A minibinder for a Rhodobacterales STAS/SEC14 domain

The surface this binder covers is mostly helical, with stretches of loop, and mixes hydrophobic side chains with charged ones. It belongs to a STAS/SEC14 domain-containing protein from Rhodobacterales. All structures and binding effects here come from computing and evaluating models, with nothing measured.

Target sequence: MSTQIYETIEQIPTTAPNVYAFRVTGHIDDDASEALAKFMLAAFDRHEEKVDMLLDLTAFTGSDWDSMLDGDVIKSRFRSLSEVRRYAVIGAPDRAAKMIEFMDKIIPVEAKAFDANQKDAAWAFVGASEASVSV

Starting binder: SFAAEYEAEGKRILRENKDDPEKAEELLKDALIRQLFKILLDAFRKALASGGSEESFEKYDKEAVKDAKELRQALRRVQAKLN

In silico complex, binder last:
């Protein structure tokens, strides 16, 4: 069972309290970017330890470029440099995957891009599983 | 400033790619991403150099937001020339 953060962003429940996972199901406009940023700022405030993030972009359709420059988005990105340990992205477009590889080389975050068919590897990278699985 | 650097590079990209606006737009997006990383890293390094306290990070958080606002204005000016 997922939680709707915004119209095009769902939170995926995880087996680990410090692991935050999301699925993007469409376009990321200014409001979507702000909603995710505010959610993660609250998550950073909730945890004294670093968190891990997983972002599933397999249904992602695009974003407004100037939404990256909104104040809450910048604040969230800045805090991520010290508050995120591992960051996994699944099914990113080539542009985003290249950005993630660049980030990993120059920031103190372990960031990695995974192809759409590598979801299991992405979950293993952040050390969690989707919590909706029942036996 | 980060905004002035981006605007200068953006004008060069538009000039060099006047016959291929789709390529020019991709190059503008790549340059924007690189400039954003410069803003974030500059603020992060200053916060660490100032002692790495919560107060230092709060100060340079605001500086990064200010620099990003200026960059957004530079982006809008460059995008207006793309059309």
């Amino acid at each position: 069972m997922s939680t709707q953060i915004y119209e095009t962003i769902e939170q995926i429940p995880t087996t680990a309290p410090n692991v935050y996972a999301f699925r993007v199901t469409g376009h990321i406009d200014d409001d979507a970017s702000e909603a995710l940023a505010k959610f993660m700022l609250a998550a950073f405030d909730r945890h004294e330890e670093k968190v891990d993030m997983l972002l599933d972009l397999t249904a992602f359709t695009g974003s407004d470029w100037d939404s990256m420059l909104d104040g809450d988005v910048i604040k969230s990105r800045f805090r991520s440099l010290s508050e995120v340990r591992r960051y996994a992205v699944i099914g990113a477009p080539d542009r985003a995957a290249k950005m993630i590889e660049f980030m990993d080389k120059i920031i103190p975050v372990e960031a990695k891009a995974f192809d759409a068919n590598q979801k299991d590897a992405a979950w293993a990278f952040v050390g969690a599983s989707e919590a909706s699985v029942s036996v | 400033s980060f905004a002035a650097e981006y605007e200068a590079e953006g004008k060069r990209i538009l000039r060099e790619n006047k016959d291929d606006p789709e390529k020019a737009e991709e190059l503008l997006k790549d340059a924007l991403i690189r400039q954003l990383f410069k803003i974030l890293l500059d603020a992060f390094r200053k916060a660490l150099a100032s002692g790495g306290s919560e107060e230092s990070f709060e100060k340079y958080d605001k500086e990064a937001v200010k620099d990003a606002k200026e960059l957004r204005q530079a982006l809008r000016r460059v995008q207006a020339k793309l059309n």

Each candidate is made from, and compared with, the current lead. At first that is the starting binder, which the models cannot place reliably on the target. Target residues are always identified as such, and all others are the binder's.

1. If we swap in A43D/Y60M/L75F, is the binder predicted to hold the target any differently? Yes, it loses hold. Helix 2 gains an acid, while helix 3 loses one aromatic ring and gains another. Neither version docks reliably, so contacts cannot explain the decline.

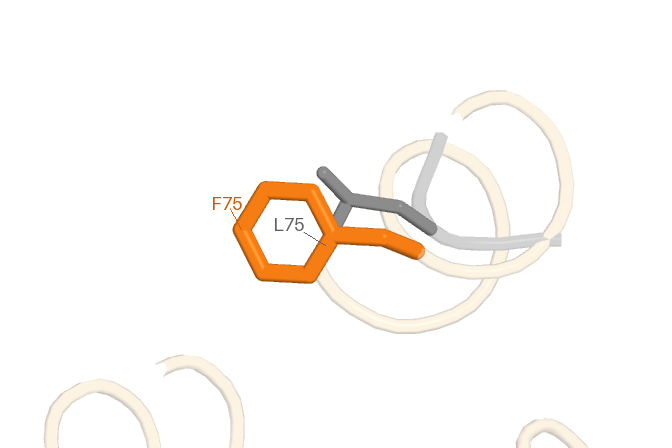
L75F, with the old binder laid onto the new pose and no target residue near enough to draw; close-ups show old side chains in gray, new ones in orange and target residues in blue. These views use one predicted model apiece and draw its polar contacts as dashes; a bond that most other predictions lack is treated as absent in the text.

2. Does E26D/K29R/F57R gain or lose predicted affinity? It loses affinity. The helix 2 mutations preserve charge, while helix 3 trades a ring for a positive side chain. The placement remains uncertain, leaving the cause open.

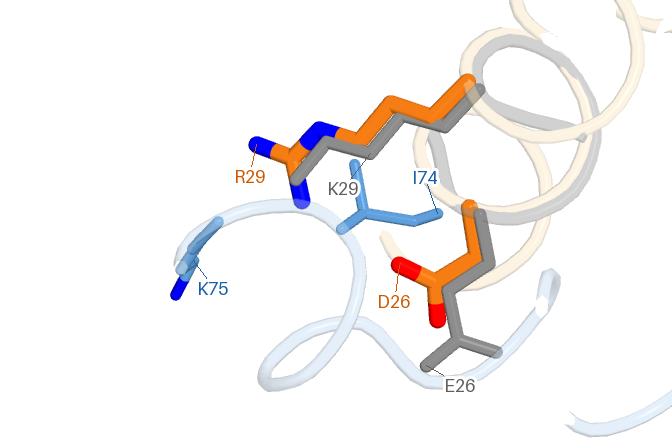
K29R and E26D near target I74 and K75, with the old binder laid onto the new pose.

3. Does A68V give better predicted affinity than the current lead has? No, poorer affinity. Valine adds branched bulk close to the backbone of helix 3, but there are still no trustworthy contacts to interpret.

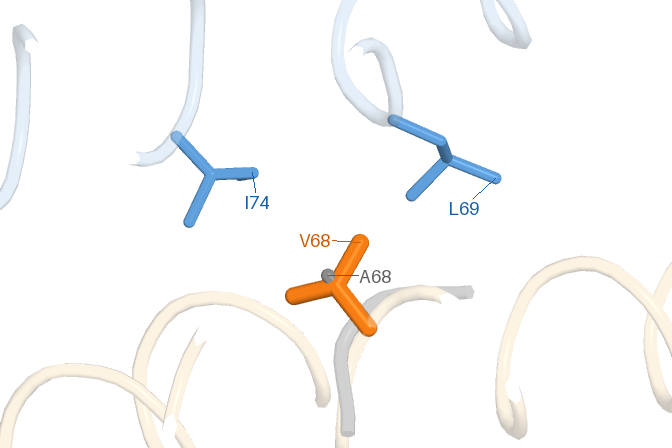
A68V with target L69 and I74.

4. What is the expected affinity change for D61E? A large increase. The binder now adopts a credible pose, with E61 on helix 3 resting against target K75 and F78. Glutamate keeps the charge but adds a methylene, which plausibly provides the reach for this packing and also suits a helix better. This candidate becomes the lead.

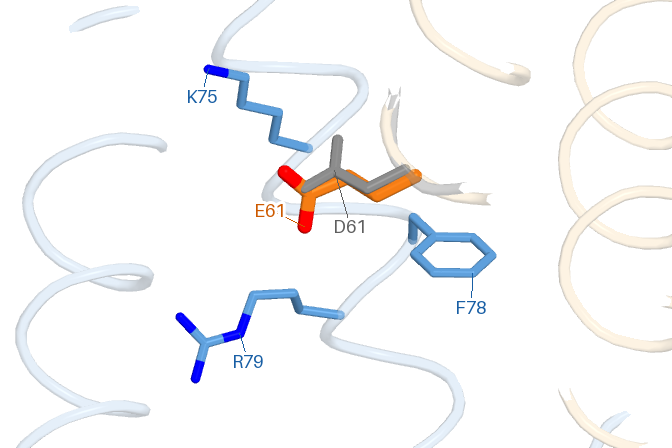
D61E with target K75, F78 and R79.

5. With K11E/L36S/R76K, does the modelled grip change? Yes, the binder holds on far better. On helix 2, L36 lay against target M68 and I74, whereas S36 hydrogen-bonds to target R77. Elsewhere, L40 meets target I74, A68 meets target L69, and R72 forms a salt bridge with target D30. The smaller serine may let the helices settle closer, although it is not tested apart from the mutations at 11 and 76, which make no lasting contact. All three carry forward.

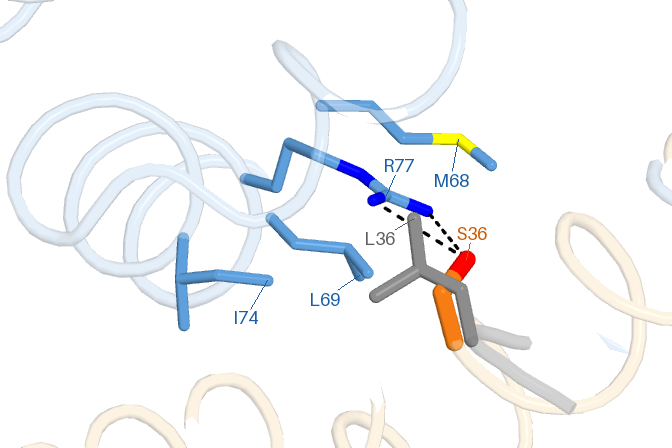
L36S with target M68, L69, I74 and R77.

6. Is L32I/I33A/E54K/K62E predicted to gain or lose affinity? It gains affinity. On helix 2, residue 32 shifts from target M68 and L69 to target W65 and L69, and residue 33 keeps target M68 while giving up target M99. The two charge reversals on helix 3 have no stable target partners. A better hydrophobic fit is one possible reason, though no mutation can be credited individually. All four enter the lead.

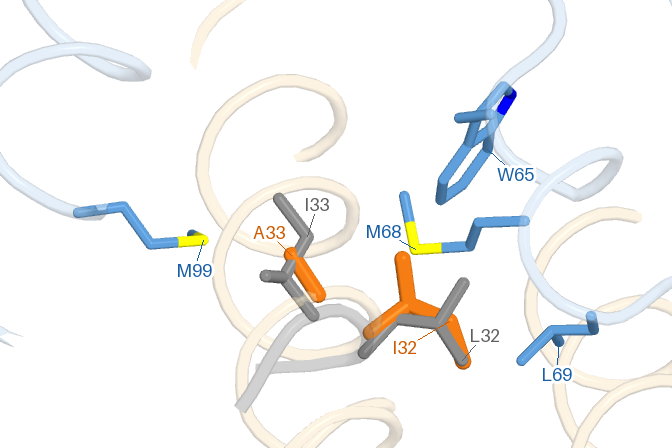
L32I and I33A with target W65, M68, L69 and M99.

7. Does L41T improve on the lead's predicted affinity? No, it is about equal. L41 on helix 2 packs against target I106, while the smaller, more polar threonine only grazes target I107. A new salt bridge between E62 and target K75 may offset the loss. The lead keeps leucine.

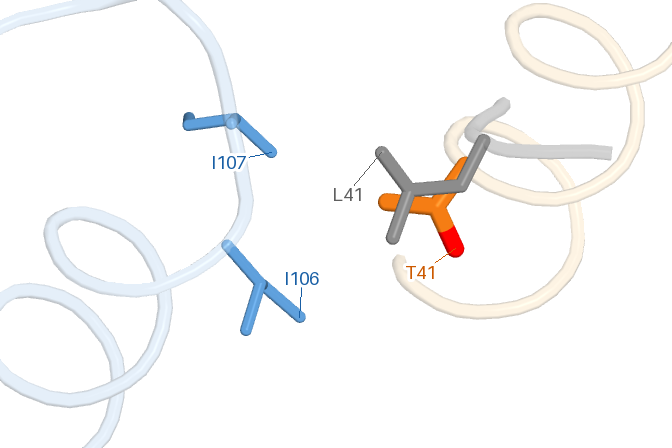
L41T with target I106 and I107.

8. What affinity change is expected for E26D/I32K/A64N/V65I? A large decrease. The shorter D26 loses the salt bridge to target R95. K32 still lies against target W65 and L69, adding a hydrogen bond to the former's backbone, and N64 reaches target F78. But I65 loses valine's packing on target I74 and K75, and the links from A33, S36 and L40 to target M68, R77 and I74, respectively, disappear. These losses seem to outweigh the gains, so the lead stands.

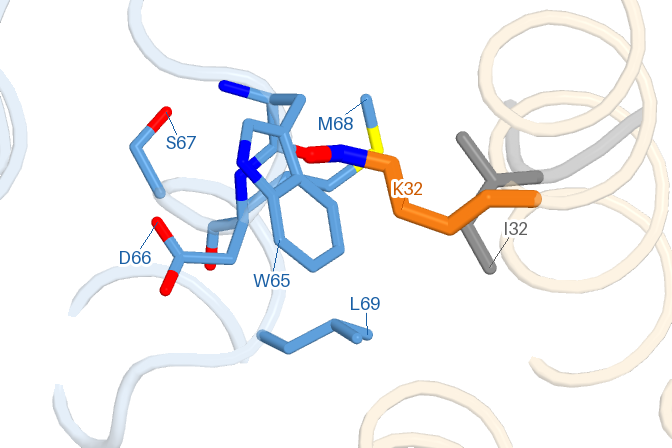
I32K with target W65, D66, S67, M68 and L69.

9. If we introduce L71K/R72N/Q79E on helix 3, does the predicted hold differ? Yes, it is much weaker. Neutral N72 loses arginine's salt bridges to target D30 and D66, K71 only brushes target L69, and E79 brings a negative charge near target D66. K29 and S36 find new hydrogen bonds to the target backbone, but S36 leaves target R77 and V65 leaves target I74. Poorer charge matching probably contributes, and the lead is unchanged.

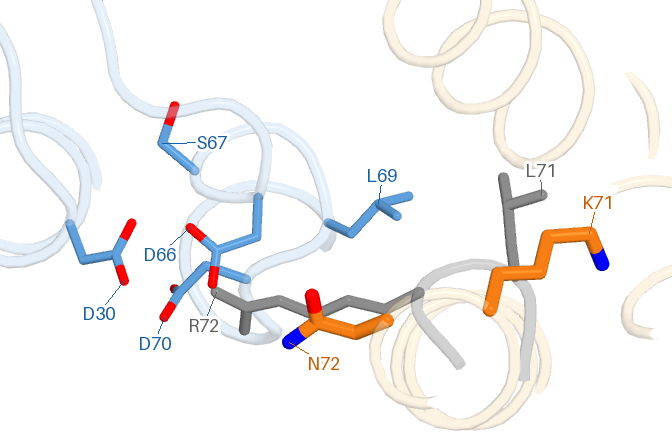
R72N and L71K with target D30, D66, S67, L69 and D70.

10. Does D30Q/F57T/A64T/L75K raise or lower computed affinity? It lowers it sharply, and no reliable pose remains. In the lead, the binder's D30 forms a salt bridge with target R95, F57 lies on target F78, L75 packs against target W65 and D66, and A64 skims target I74. Neutralizing the acid or replacing either large hydrophobic side chain could be responsible. None of these mutations is kept.

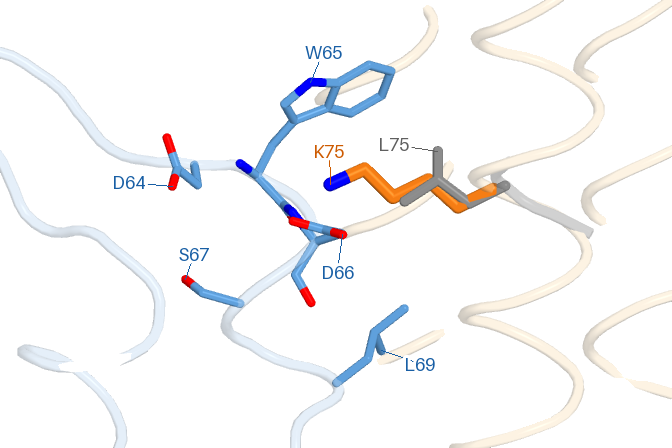
L75K with target D64, W65, D66, S67 and L69, the variant laid onto the earlier design's pose.

11. Is E26K/E61D/A64N expected to bind better than the current lead? No, far worse, and its placement becomes uncertain. K26 puts a positive charge where glutamate paired with target R95, while D61 undoes candidate 4, shortening the side chain that lay on target K75 and F78. Both are plausible causes, and the role of N64 is unresolved.

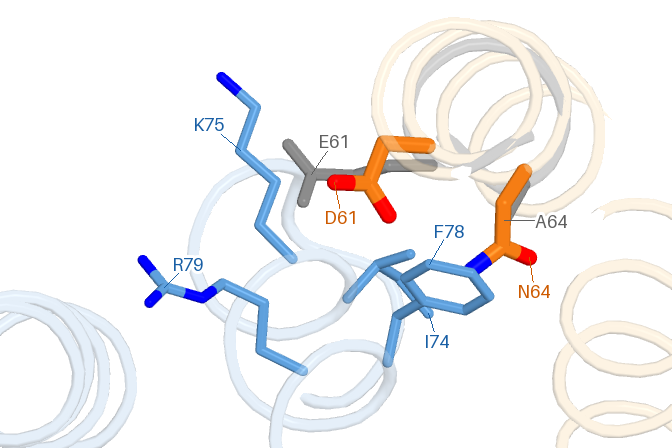
E61D and A64N with target I74, K75, F78 and R79, the variant laid onto the earlier design's pose.

12. What is the expected affinity change for E26A/S36D/F44L/F57N? A steep decrease, with no dependable pose. The candidate removes an acid that paired with target R95 and the serine bonded to target R77. It also removes two rings, F44 from target L81, S82 and P108, and F57 from target F78. With so much altered, blame cannot be assigned.

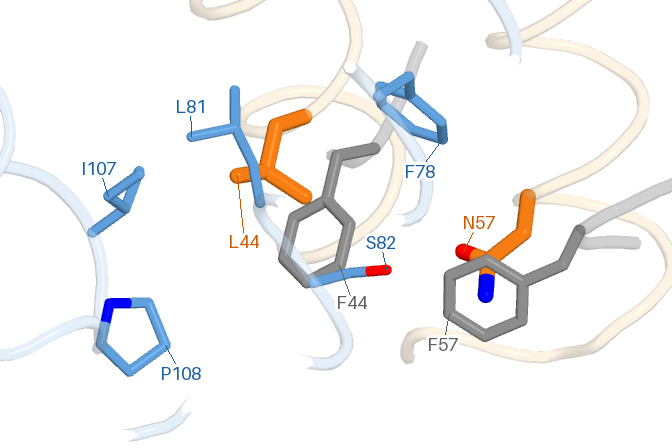
F44L and F57N with target F78, L81, S82, I107 and P108.

13. If we swap in F57Y, does the modelled binder hold on any differently? Not really; it is much as before. Tyrosine keeps the contact with target F78 and extends to target S82, while L41 slips off target I106. Preserving the ring seems to preserve this part of the interface. The lead retains phenylalanine.

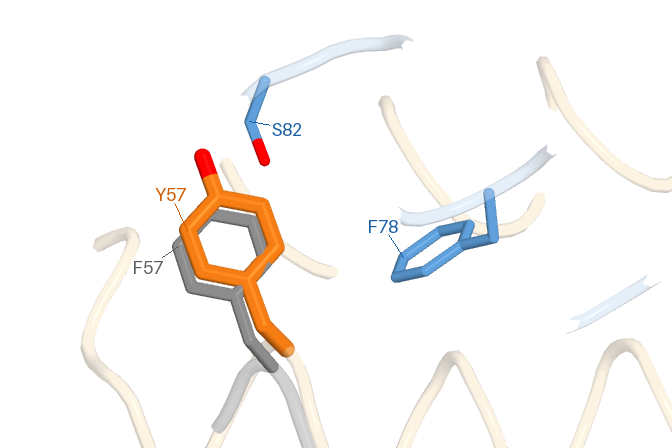
F57Y with target F78 and S82.

14. Does A33I/F37D/L40Y/F44W, all on helix 2, gain or lose predicted affinity? Neither; affinity is roughly conserved. I33 stays on target M68, while D37 gives up the ring's packing on target M103. Y40 adds target L81 to leucine's contacts, and W44 adds target F78 and a hydrogen bond to target S82. L41 moves from target I106 to target L81 and M103, and Y60 reaches target F78, but S36 loses target R77 and V65 loses target I74. Gains and losses appear to cancel, and the lead stays.

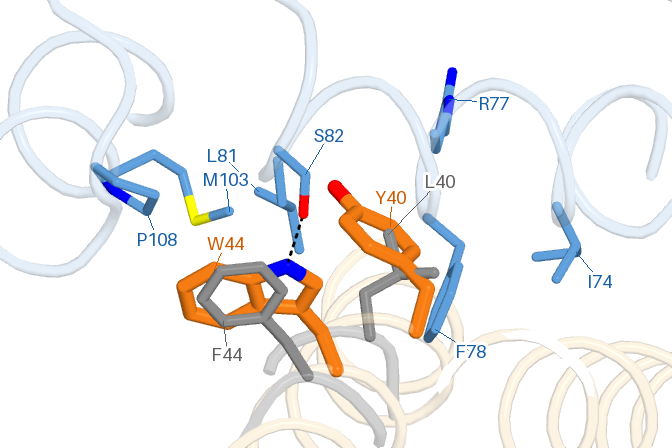
L40Y and F44W with target I74, R77, F78, L81, S82, M103 and P108.

15. Does L40D/F57I/E61W/L71F give better computed affinity than the lead? No, much poorer, and the pose is no longer reliable. L40 packs against target I74, R77 and F78, so aspartate would place a charge in a largely nonpolar spot. The other partners of target F78 changed here, F57 and E61, also take new shapes, as does L71 beside target L69. Any of these could contribute.

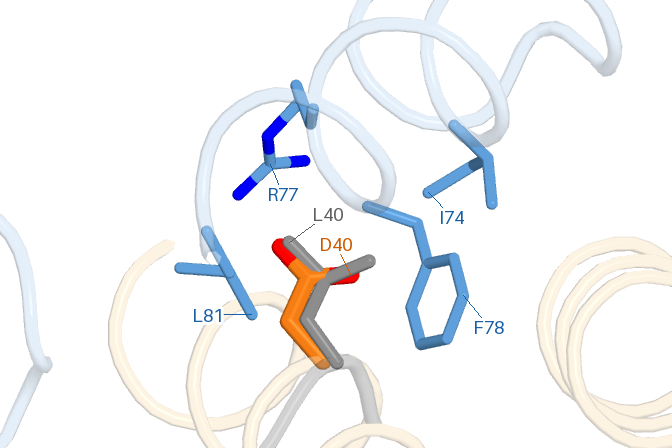
L40D with target I74, R77, F78 and L81, the variant laid onto the earlier design's pose.

16. What affinity change is expected for L41V/A43K/L71Q? None to speak of. V41 and Q71 loosen the contacts with target I106 and L69, while K43 touches target F78 as alanine did, perhaps through its hydrocarbon stem. These positions appear forgiving, but the mutations are not adopted.

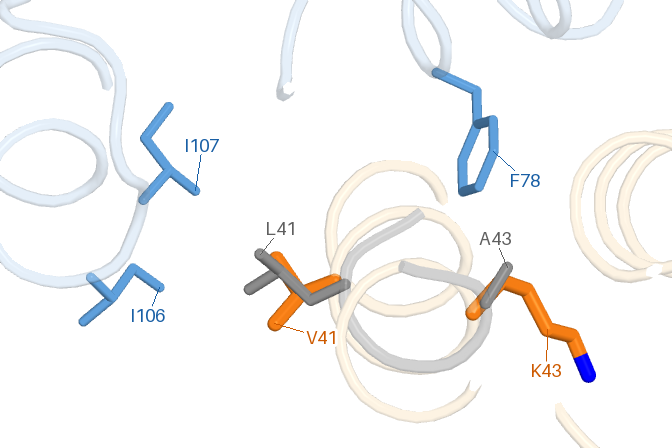
L41V and A43K with target F78, I106 and I107.

17. With A68L, is the binder predicted to hold the target any differently? Yes, it loses much of its hold. Alanine on helix 3 fits against target L69 and I74, but leucine keeps only the latter. L40 also loses target I74, and V65 loses target K75. Since valine fared worse here too, the likely lesson is that extra bulk pushes the surfaces apart.

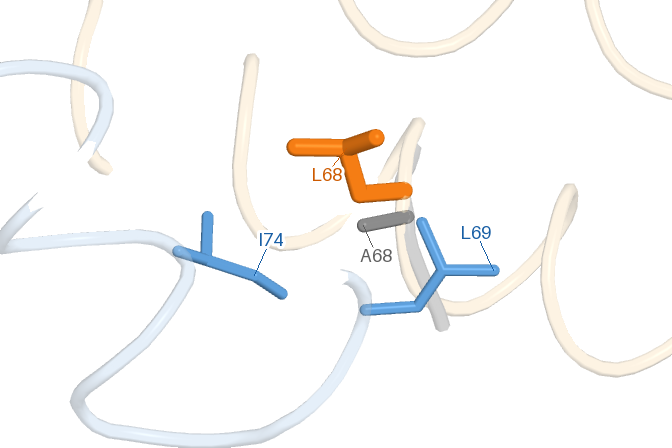
A68L with target L69 and I74.

The best design is candidate 6, which carries K11E/L32I/I33A/L36S/E54K/D61E/K62E/R76K. It has a well-defined modelled interface and is predicted to bind far better than the starting binder.

Final binder: SFAAEYEAEGERILRENKDDPEKAEELLKDAIARQSFKILLDAFRKALASGGSKESFEKYEEEAVKDAKELRQALKRVQAKLN

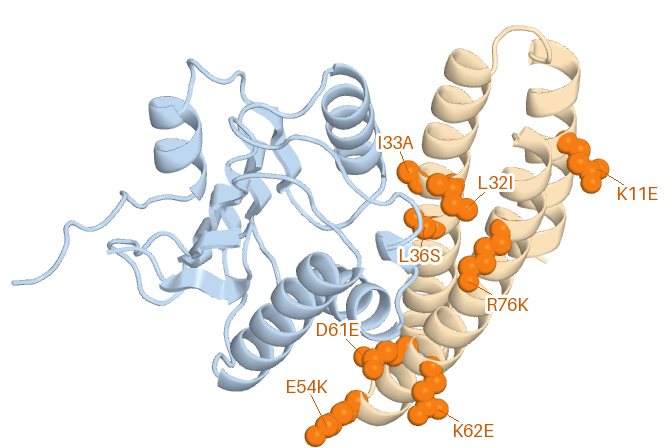
The final complex, with the target in pale blue, the binder in pale orange and side chains that differ from the start as orange spheres.

For this target, the predictions favor two helices that cover its hydrophobic residues and match the charges nearby. The clearest preferences, from single mutations, are glutamate over aspartate at 61, against target K75 and F78, and a small alanine at 68, against target L69 and I74. Either phenylalanine or tyrosine at 57 suits target F78.

Evidence from combined mutations is less certain. It favors hydrophobic side chains at 32 and 75 by target W65, at 40 by target I74 and F78, and an aromatic ring at 44 by target L81 and P108. It also favors serine at 36 by target R77, acids at 26 and 30 facing target R95, and arginine at 72 facing target D30 and D66. Positions 41, 43 and 71 tolerate some variation. The changes to avoid are added bulk at 68, shortening E61, removing the ring at 57, putting a charge at 40, and breaking the salt bridges or placing like charges together.